# A helical minibinder against a bacterial cyclophilin-like domain

The site on this bacterial cyclophilin-like domain-containing protein posed a mixed chemical problem: aromatic rings lay beside acidic side chains and histidines, so a binder had to cover greasy surface while accommodating polar neighbors. All structures and changes in binding described here came from prediction, not from measurement.

Target sequence: MPHQTAEDGAPSTLTVGSTVIPATLNTTLTAQRFKDKLPFTISLQRYTDDYCGTATPLDTDEAEQQAGWKNGDIGYFGGWFTILFDGQEHSHTHTEVMIIGRVDEGHLDTVRWLDSSITVTVALAP

Starting binder, 66 residues: MLTEEEEEELVRELAEKLAEAYRRGASPEEIQEVREEQVRRLTEAIGIGGLQAFLAITREARRILQ

This is the structural model for those sequences.
Amino acid sequence: MPHQTAEDGAPSTLTVGSTVIPATLNTTLTAQRFKDKLPFTISLQRYTDDYCGTATPLDTDEAEQQAGWKNGDIGYFGGWFTILFDGQEHSHTHTEVMIIGRVDEGHLDTVRWLDSSITVTVALAP
Amino acid sequence: MLTEEEEEELVRELAEKLAEAYRRGASPEEIQEVREEQVRRLTEAIGIGGLQAFLAITREARRILQ
């Protein structure tokens, strides 16, 4: 079972142009590996429920996979980085979801209305 | 609108392209490019999100390669 919360994680930012979106990386092994590579920049495409794009390969731990997601979660799977802004109601059948963080509460609508193709710089918060 | 059967056939078709890339020994970069293309096609066809499409296509490709 996962045993961490956003409160135990690392404050971070998702920066798109002049827009800075606060986020939190969690305490999973995958998130720790991701954190070690910050800051970096990723090109993401908007899909119906999320922004996704290819990121640097990371070691992952299958024991940290979960079923489904909550809107706002940040995922990493198979070299893909994703910001999941919708779709949680239909997500429970997906049992291989790797969540590494989330967009901070109150900031998800900012993500929902970004452009269809974006370049995101991910960094630890100052 | 696609039926469930038509959706399953589409997922299988797109996953076969990913499975073929694995069989020919494509580089990790090419594997990601092929998968991104199939994810885009699936999301455009049936309106699901990128992660959902990624998981559906990856799971089906894994089944095909068994």
């Amino acid at each position: 079972m996962p045993h961490q919360t956003a409160e135990d994680g690392a404050p971070s930012t998702l920066t798109v142009g002049s827009t800075v979106i606060p986020a939190t990386l969690n305490t999973t092994l995958t998130a720790q590996r991701f954190k070690d590579k910050l800051p970096f920049t990723i090109s993401l495409q908007r899909y119906t429920d999320d922004y996704c794009g290819t990121a640097t390969p990371l070691d992952t731990d299958e024991a940290e996979q979960q079923a489904g997601w909550k809107n706002g979660d940040i995922g990493y799977f198979g070299g893909w980085f994703t910001i999941l802004f919708d779709g949680q109601e239909h997500s429970h059948t997906h049992t291989e979801v790797m969540i590494i963080g989330r967009v901070d509460e109150g900031h998800l609508d900012t993500v929902r209305w970004l452009d269809s193709s974006i370049t995101v710089t991910v960094a630890l918060a100052p | 609108m696609l039926t469930e059967e038509e959706e399953e056939e589409l997922v299988r078709e797109l996953a076969e392209k990913l499975a073929e890339a694995y069989r020919r020994g494509a580089s990790p970069e090419e594997i990601q490019e092929v998968r991104e293309e199939q994810v885009r096609r699936l999301t455009e066809a049936i309106g699901i999100g990128g992660l959902q499409a990624f998981l559906a296509i990856t799971r089906e490709a894994r089944r095909i390669l068994q």

Every swap was made in the binder, and each variant was built on the running best and compared with it.

## Helix 2 and the start of helix 3

The first variant combined R to S at position 35 with G to K at position 49. R35 had grazed target G78, and G49 had lain lightly against target Y47, T48, D49 and D50. The pair was predicted to be severely damaging. No reliable bound arrangement emerged, and neither swap could be blamed alone.

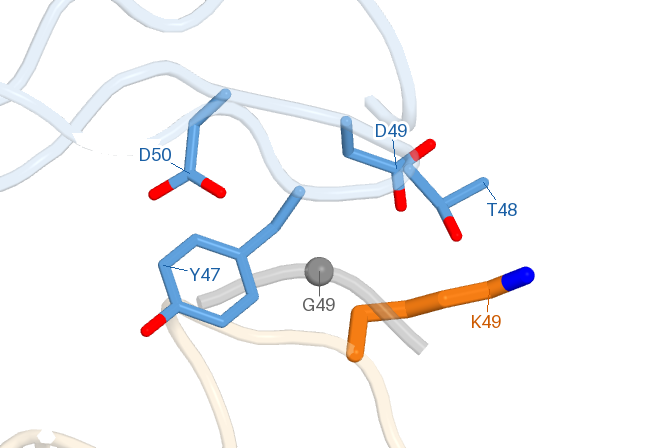
G to K at position 49 near target Y47, T48, D49 and D50, with the old side chain gray, the new one orange and target residues blue. These views use one predicted model apiece and draw its polar contacts as dashes; the description keeps to bonds found in a majority of the models.

P to E at position 28 changed a helix 2 residue with no lasting target contact. The swap was predicted to be tolerated, without benefit. Glutamate also stayed clear of the target, which probably explained the indifference.

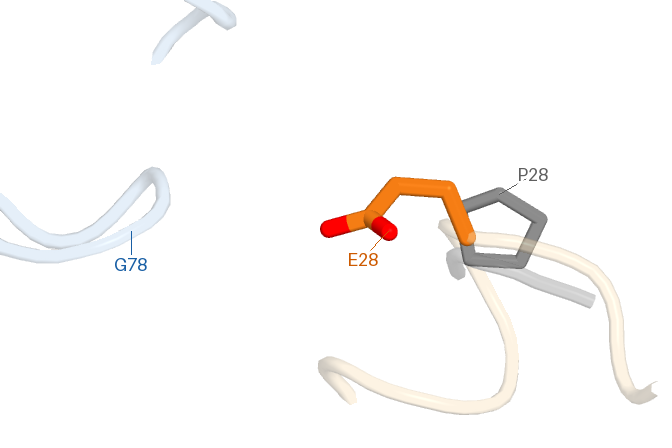
P to E at position 28, with target G78.

Q to E at position 52 replaced a helix 3 residue that rested against target H94. This variant was superior by the score and became the running best. E52 kept that contact and added a hydrogen bond to the histidine, apparently outweighing repulsion from nearby target D49.

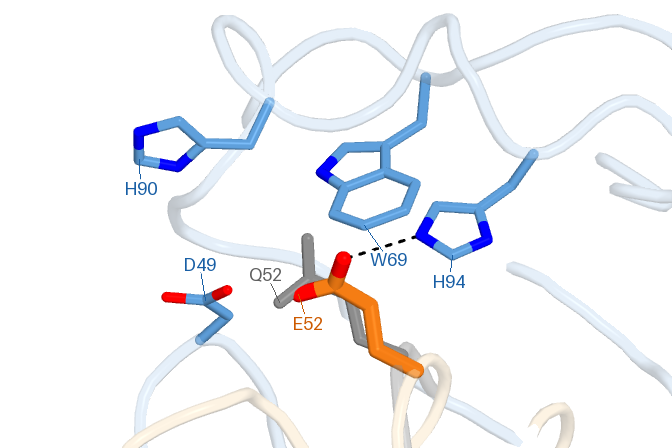
Q to E at position 52, with target D49, W69, H90 and H94.

Q to I at position 32 removed an amide that lay against target T54 and hydrogen-bonded to target W80 and the G78 backbone. Affinity was expected to stay about the same. Isoleucine still covered T54, suggesting that nonpolar contact could make up for those bonds.

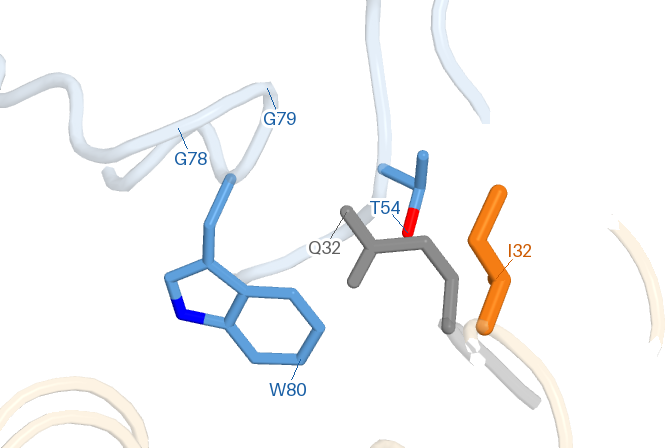
Q to I at position 32, with target T54, G78 and W80.

## The connecting loop and its flanking helices

I to H at position 48 altered a loop residue whose backbone hydrogen-bonded to target T48. The swap was expected to reduce affinity. That bond survived, so the contacts did not explain the loss.

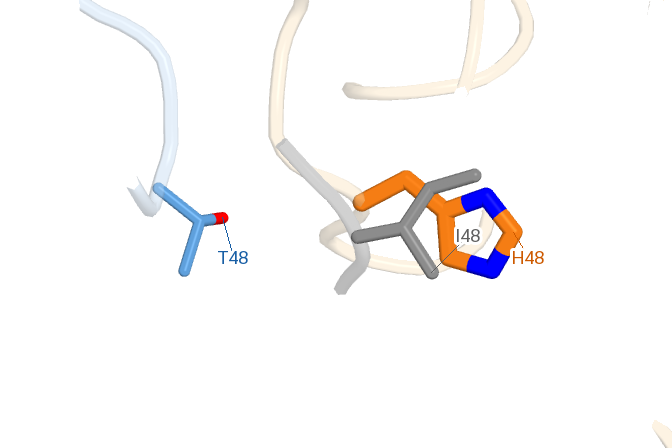
I to H at position 48, with target T48.

I to E at position 48 put an acid at the same backbone contact with target T48. It was inferior by the score. E48 only brushed that threonine, and losing the hydrogen bond may have contributed.

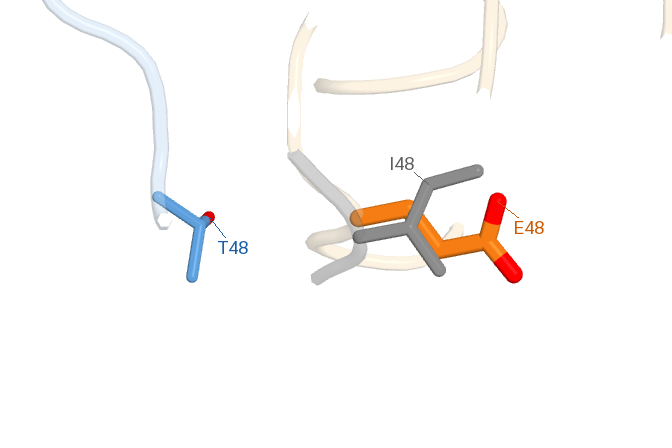
I to E at position 48, with target T48.

E to S at position 36 shortened a helix 2 side chain that hydrogen-bonded to target T54 and leaned on target W80. The score was essentially unchanged. Serine lost the bond and scarcely reached the ring, so glutamate had probably contributed little overall.

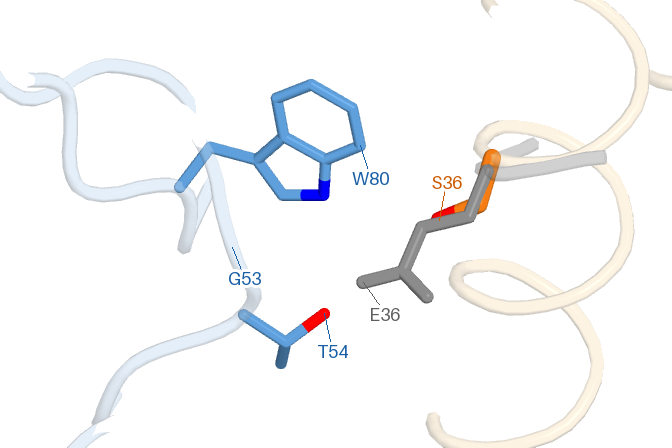
E to S at position 36, with target T54 and W80.

I to T at position 48 again varied the residue bonded to target T48. This was predicted to be tolerated, and the running best stayed in place. The backbone bond held, and binder E52 gained a hydrogen bond to target H90. Threonine shares isoleucine's beta branching, unlike histidine or glutamate, and may have preserved the loop's shape.

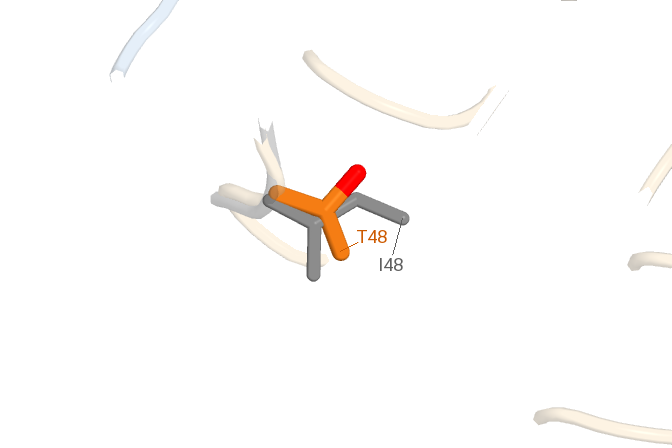
I to T at position 48, with no target residue near enough to draw.

G to D at position 50 came with E to K at position 52. The glycine backbone had hydrogen-bonded to target D50, and E52 to target H94. Together the swaps were expected to reduce affinity sharply, and the binder could not be placed with confidence. An acid facing target D50 could have been repelled, though the lysine's effect was inseparable.

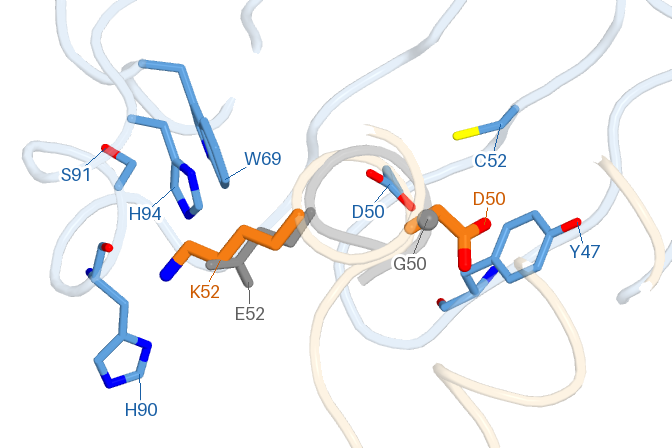
G to D at position 50 and E to K at position 52, laid onto the earlier design's pose near target Y47, D50, W69 and H94.

## The helices facing the target's W80 and H94

E to I at position 36 was paired with F to Y at position 54. E36 had contacted target T54 and W80, while F54, on helix 3, had sat against target F77, G78 and W80. The combination was predicted to be advantageous and became the running best. I36 lay on W80, and Y54 kept both aromatic contacts while hydrogen-bonding to the G78 backbone. Elsewhere, binder L51 reached target T82, and binder Q32 and G50 gained hydrogen bonds to target T54 and W80, respectively. Either greasier cover for the tryptophan or the added hydroxyl could have helped.

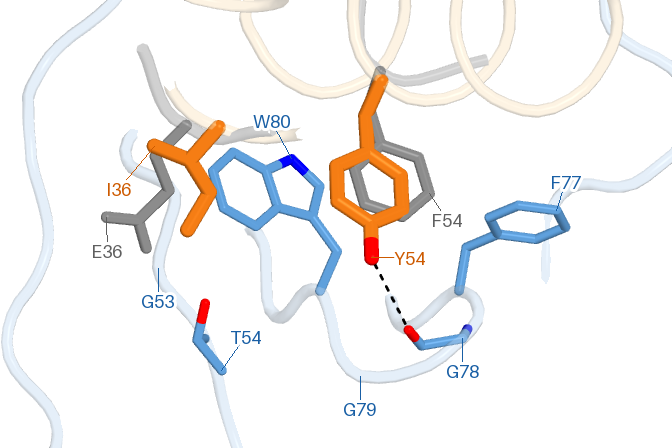
E to I at position 36 and F to Y at position 54, with target T54, F77, G78 and W80.

R to K at position 59 changed a helix 3 residue that skimmed target H94 and E96. The swap was expected to enhance affinity and was carried forward. Lysine made no persistent contact, and the bond from binder G50 to target W80 disappeared, leaving the gain unexplained.

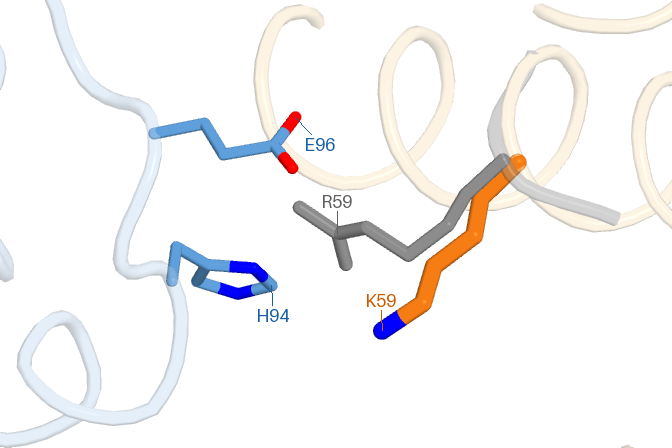
R to K at position 59, with target H94 and E96.

I to E at position 36 restored the original acid where isoleucine had covered target W80. By the score, this variant was far inferior. Glutamate touched W80 and regained its bond to target T54, but binder Y54 lost its bond to target G78, and binder L51 left target T82. Since glutamate had earlier done no better than serine, isoleucine probably supplied nonpolar packing that neither polar residue offered.

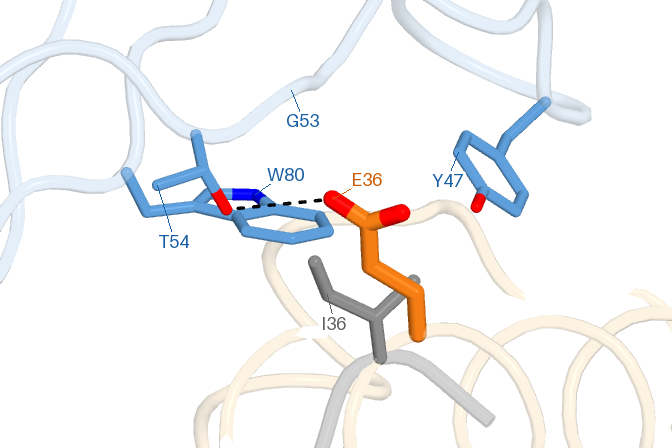
I to E at position 36, with target Y47, T54 and W80.

Q to N at position 32 and T to S at position 43 trimmed two helix 2 residues. Q32 had touched and hydrogen-bonded to target T54, and T43 had rested on target Y47. The pair was predicted to be damaging. Those contacts persisted, and N32 added a bond to target W80, but binder L51 and L55 slipped off target T82 and F77, respectively. The helices may have settled less favorably.

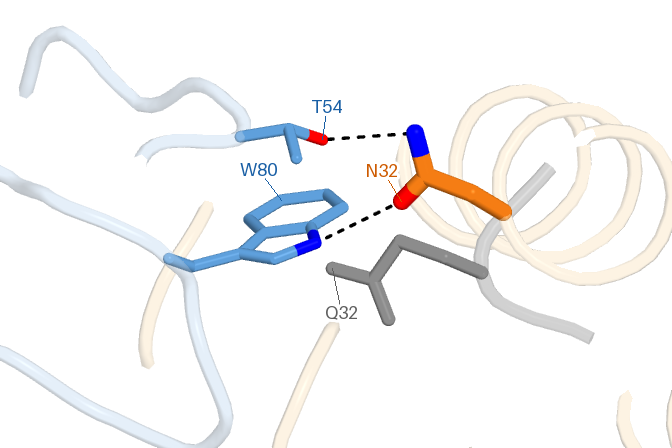
Q to N at position 32, with target T54 and W80.

Q to N at position 32 was then made alone, shortening the amide bonded to target T54. A large reduction in affinity was expected. N32 hardly reached target T54 or G78, and binder Y54 moved its hydrogen bond to the backbone of target F77. Given the earlier tolerance of isoleucine, contact with T54 seemed to matter more than an amide. Serine at position 43 had apparently softened the loss.

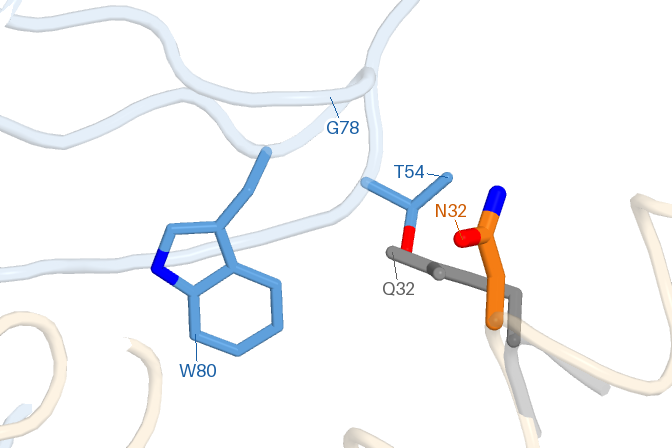
Q to N at position 32, with target T54, G78 and W80.

Q to N at position 32 joined I to E at position 36, changing the residues against target T54 and W80. The result was far inferior by the score, as each swap had been alone. N32 made only glancing contact, and E36 touched W80 without bonding to T54, so the acid apparently offered no rescue.

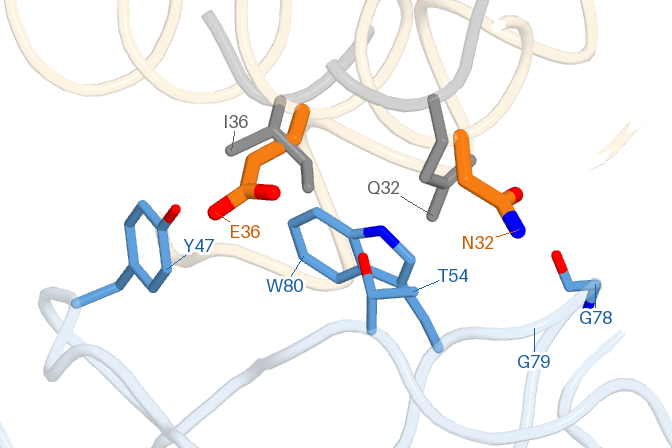
Q to N at position 32 and I to E at position 36, with target T54, G78 and W80.

## The loop, helix faces and amino terminus

I to K at position 36 accompanied G to H at position 49. I36 had covered target W80, and G49 had skirted target Y47 through D50. This variant was predicted to be highly damaging and yielded no dependable complex. Both variants that replaced G49 had ended this way, hinting that the turn needed glycine's small size or flexibility, although each carried a second swap.

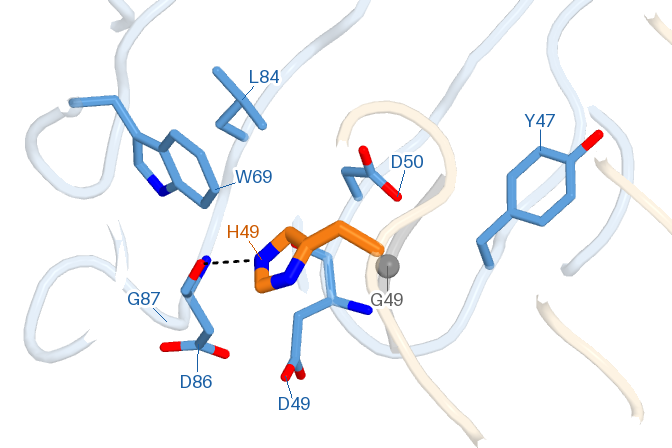
G to H at position 49, with target Y47, D49, D50 and W69.

L to D at position 55 replaced a helix 3 leucine nestled against target F77 and H94. It was expected to reduce affinity greatly. Aspartate hydrogen-bonded to H94 but lost the packing and sat near target E96. Lost hydrophobic cover and charge repulsion probably outweighed the new bond.

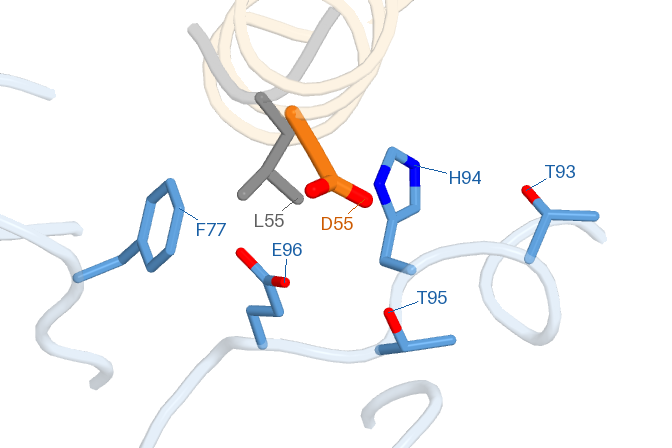
L to D at position 55, with target F77, H94 and E96.

T to S at position 3 changed a residue near the amino terminus that had no stable target contact. The variant was level with the running best by the score. Serine likewise made none, consistent with a position outside the interface.

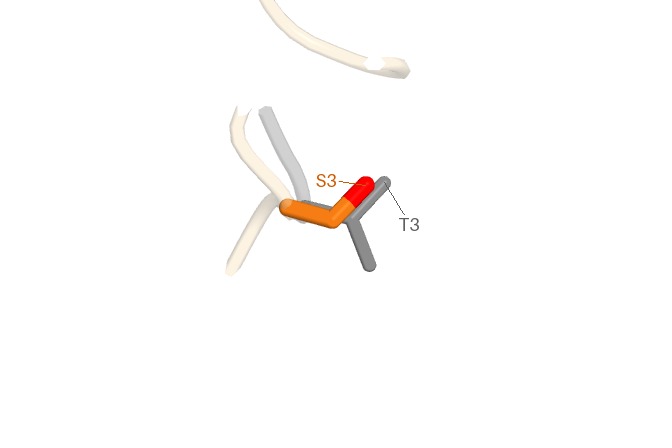
T to S at position 3, with no target residue near enough to draw.

## The whole interface

The overall best design carried E to I at position 36, Q to E at position 52, F to Y at position 54 and R to K at position 59. It was far superior to the start by the score, and its interface was predicted with confidence.

Final sequence: MLTEEEEEELVRELAEKLAEAYRRGASPEEIQEVRIEQVRRLTEAIGIGGLEAYLAITKEARRILQ

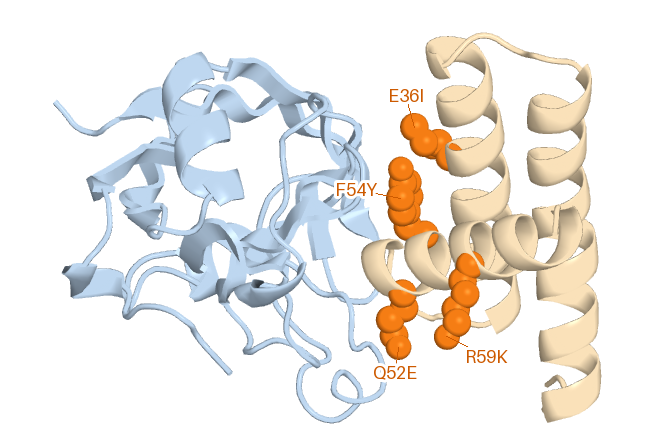
The final complex, with the target pale blue, the binder pale orange and side chains that differ from the start as orange spheres.

The predictions favored nonpolar cover for the target's rings: binder I36 on W80, and binder L55 on F77 and H94. Binder Y54 combined aromatic packing with a bond to the target backbone, though its benefit was never isolated. Binder V39 and T43 covered target Y47, while L51, never varied, met target W69, T82 and L84.

Among polar residues, the predictions favored binder E52 bonding to target H94, Q32 reaching target T54 and, for unclear reasons, K59. The binder's loop and the start of helix 3 held target T48 and D50 through backbone bonds, with a beta-branched residue preferred at position 48 and glycines the cautious choice at 49 and 50. The choices to avoid were acids at binder positions 36, 48 and 55, histidine at 48 and asparagine at 32. Trading nonpolar packing on the target's rings for an extra hydrogen bond was predicted to be a poor exchange.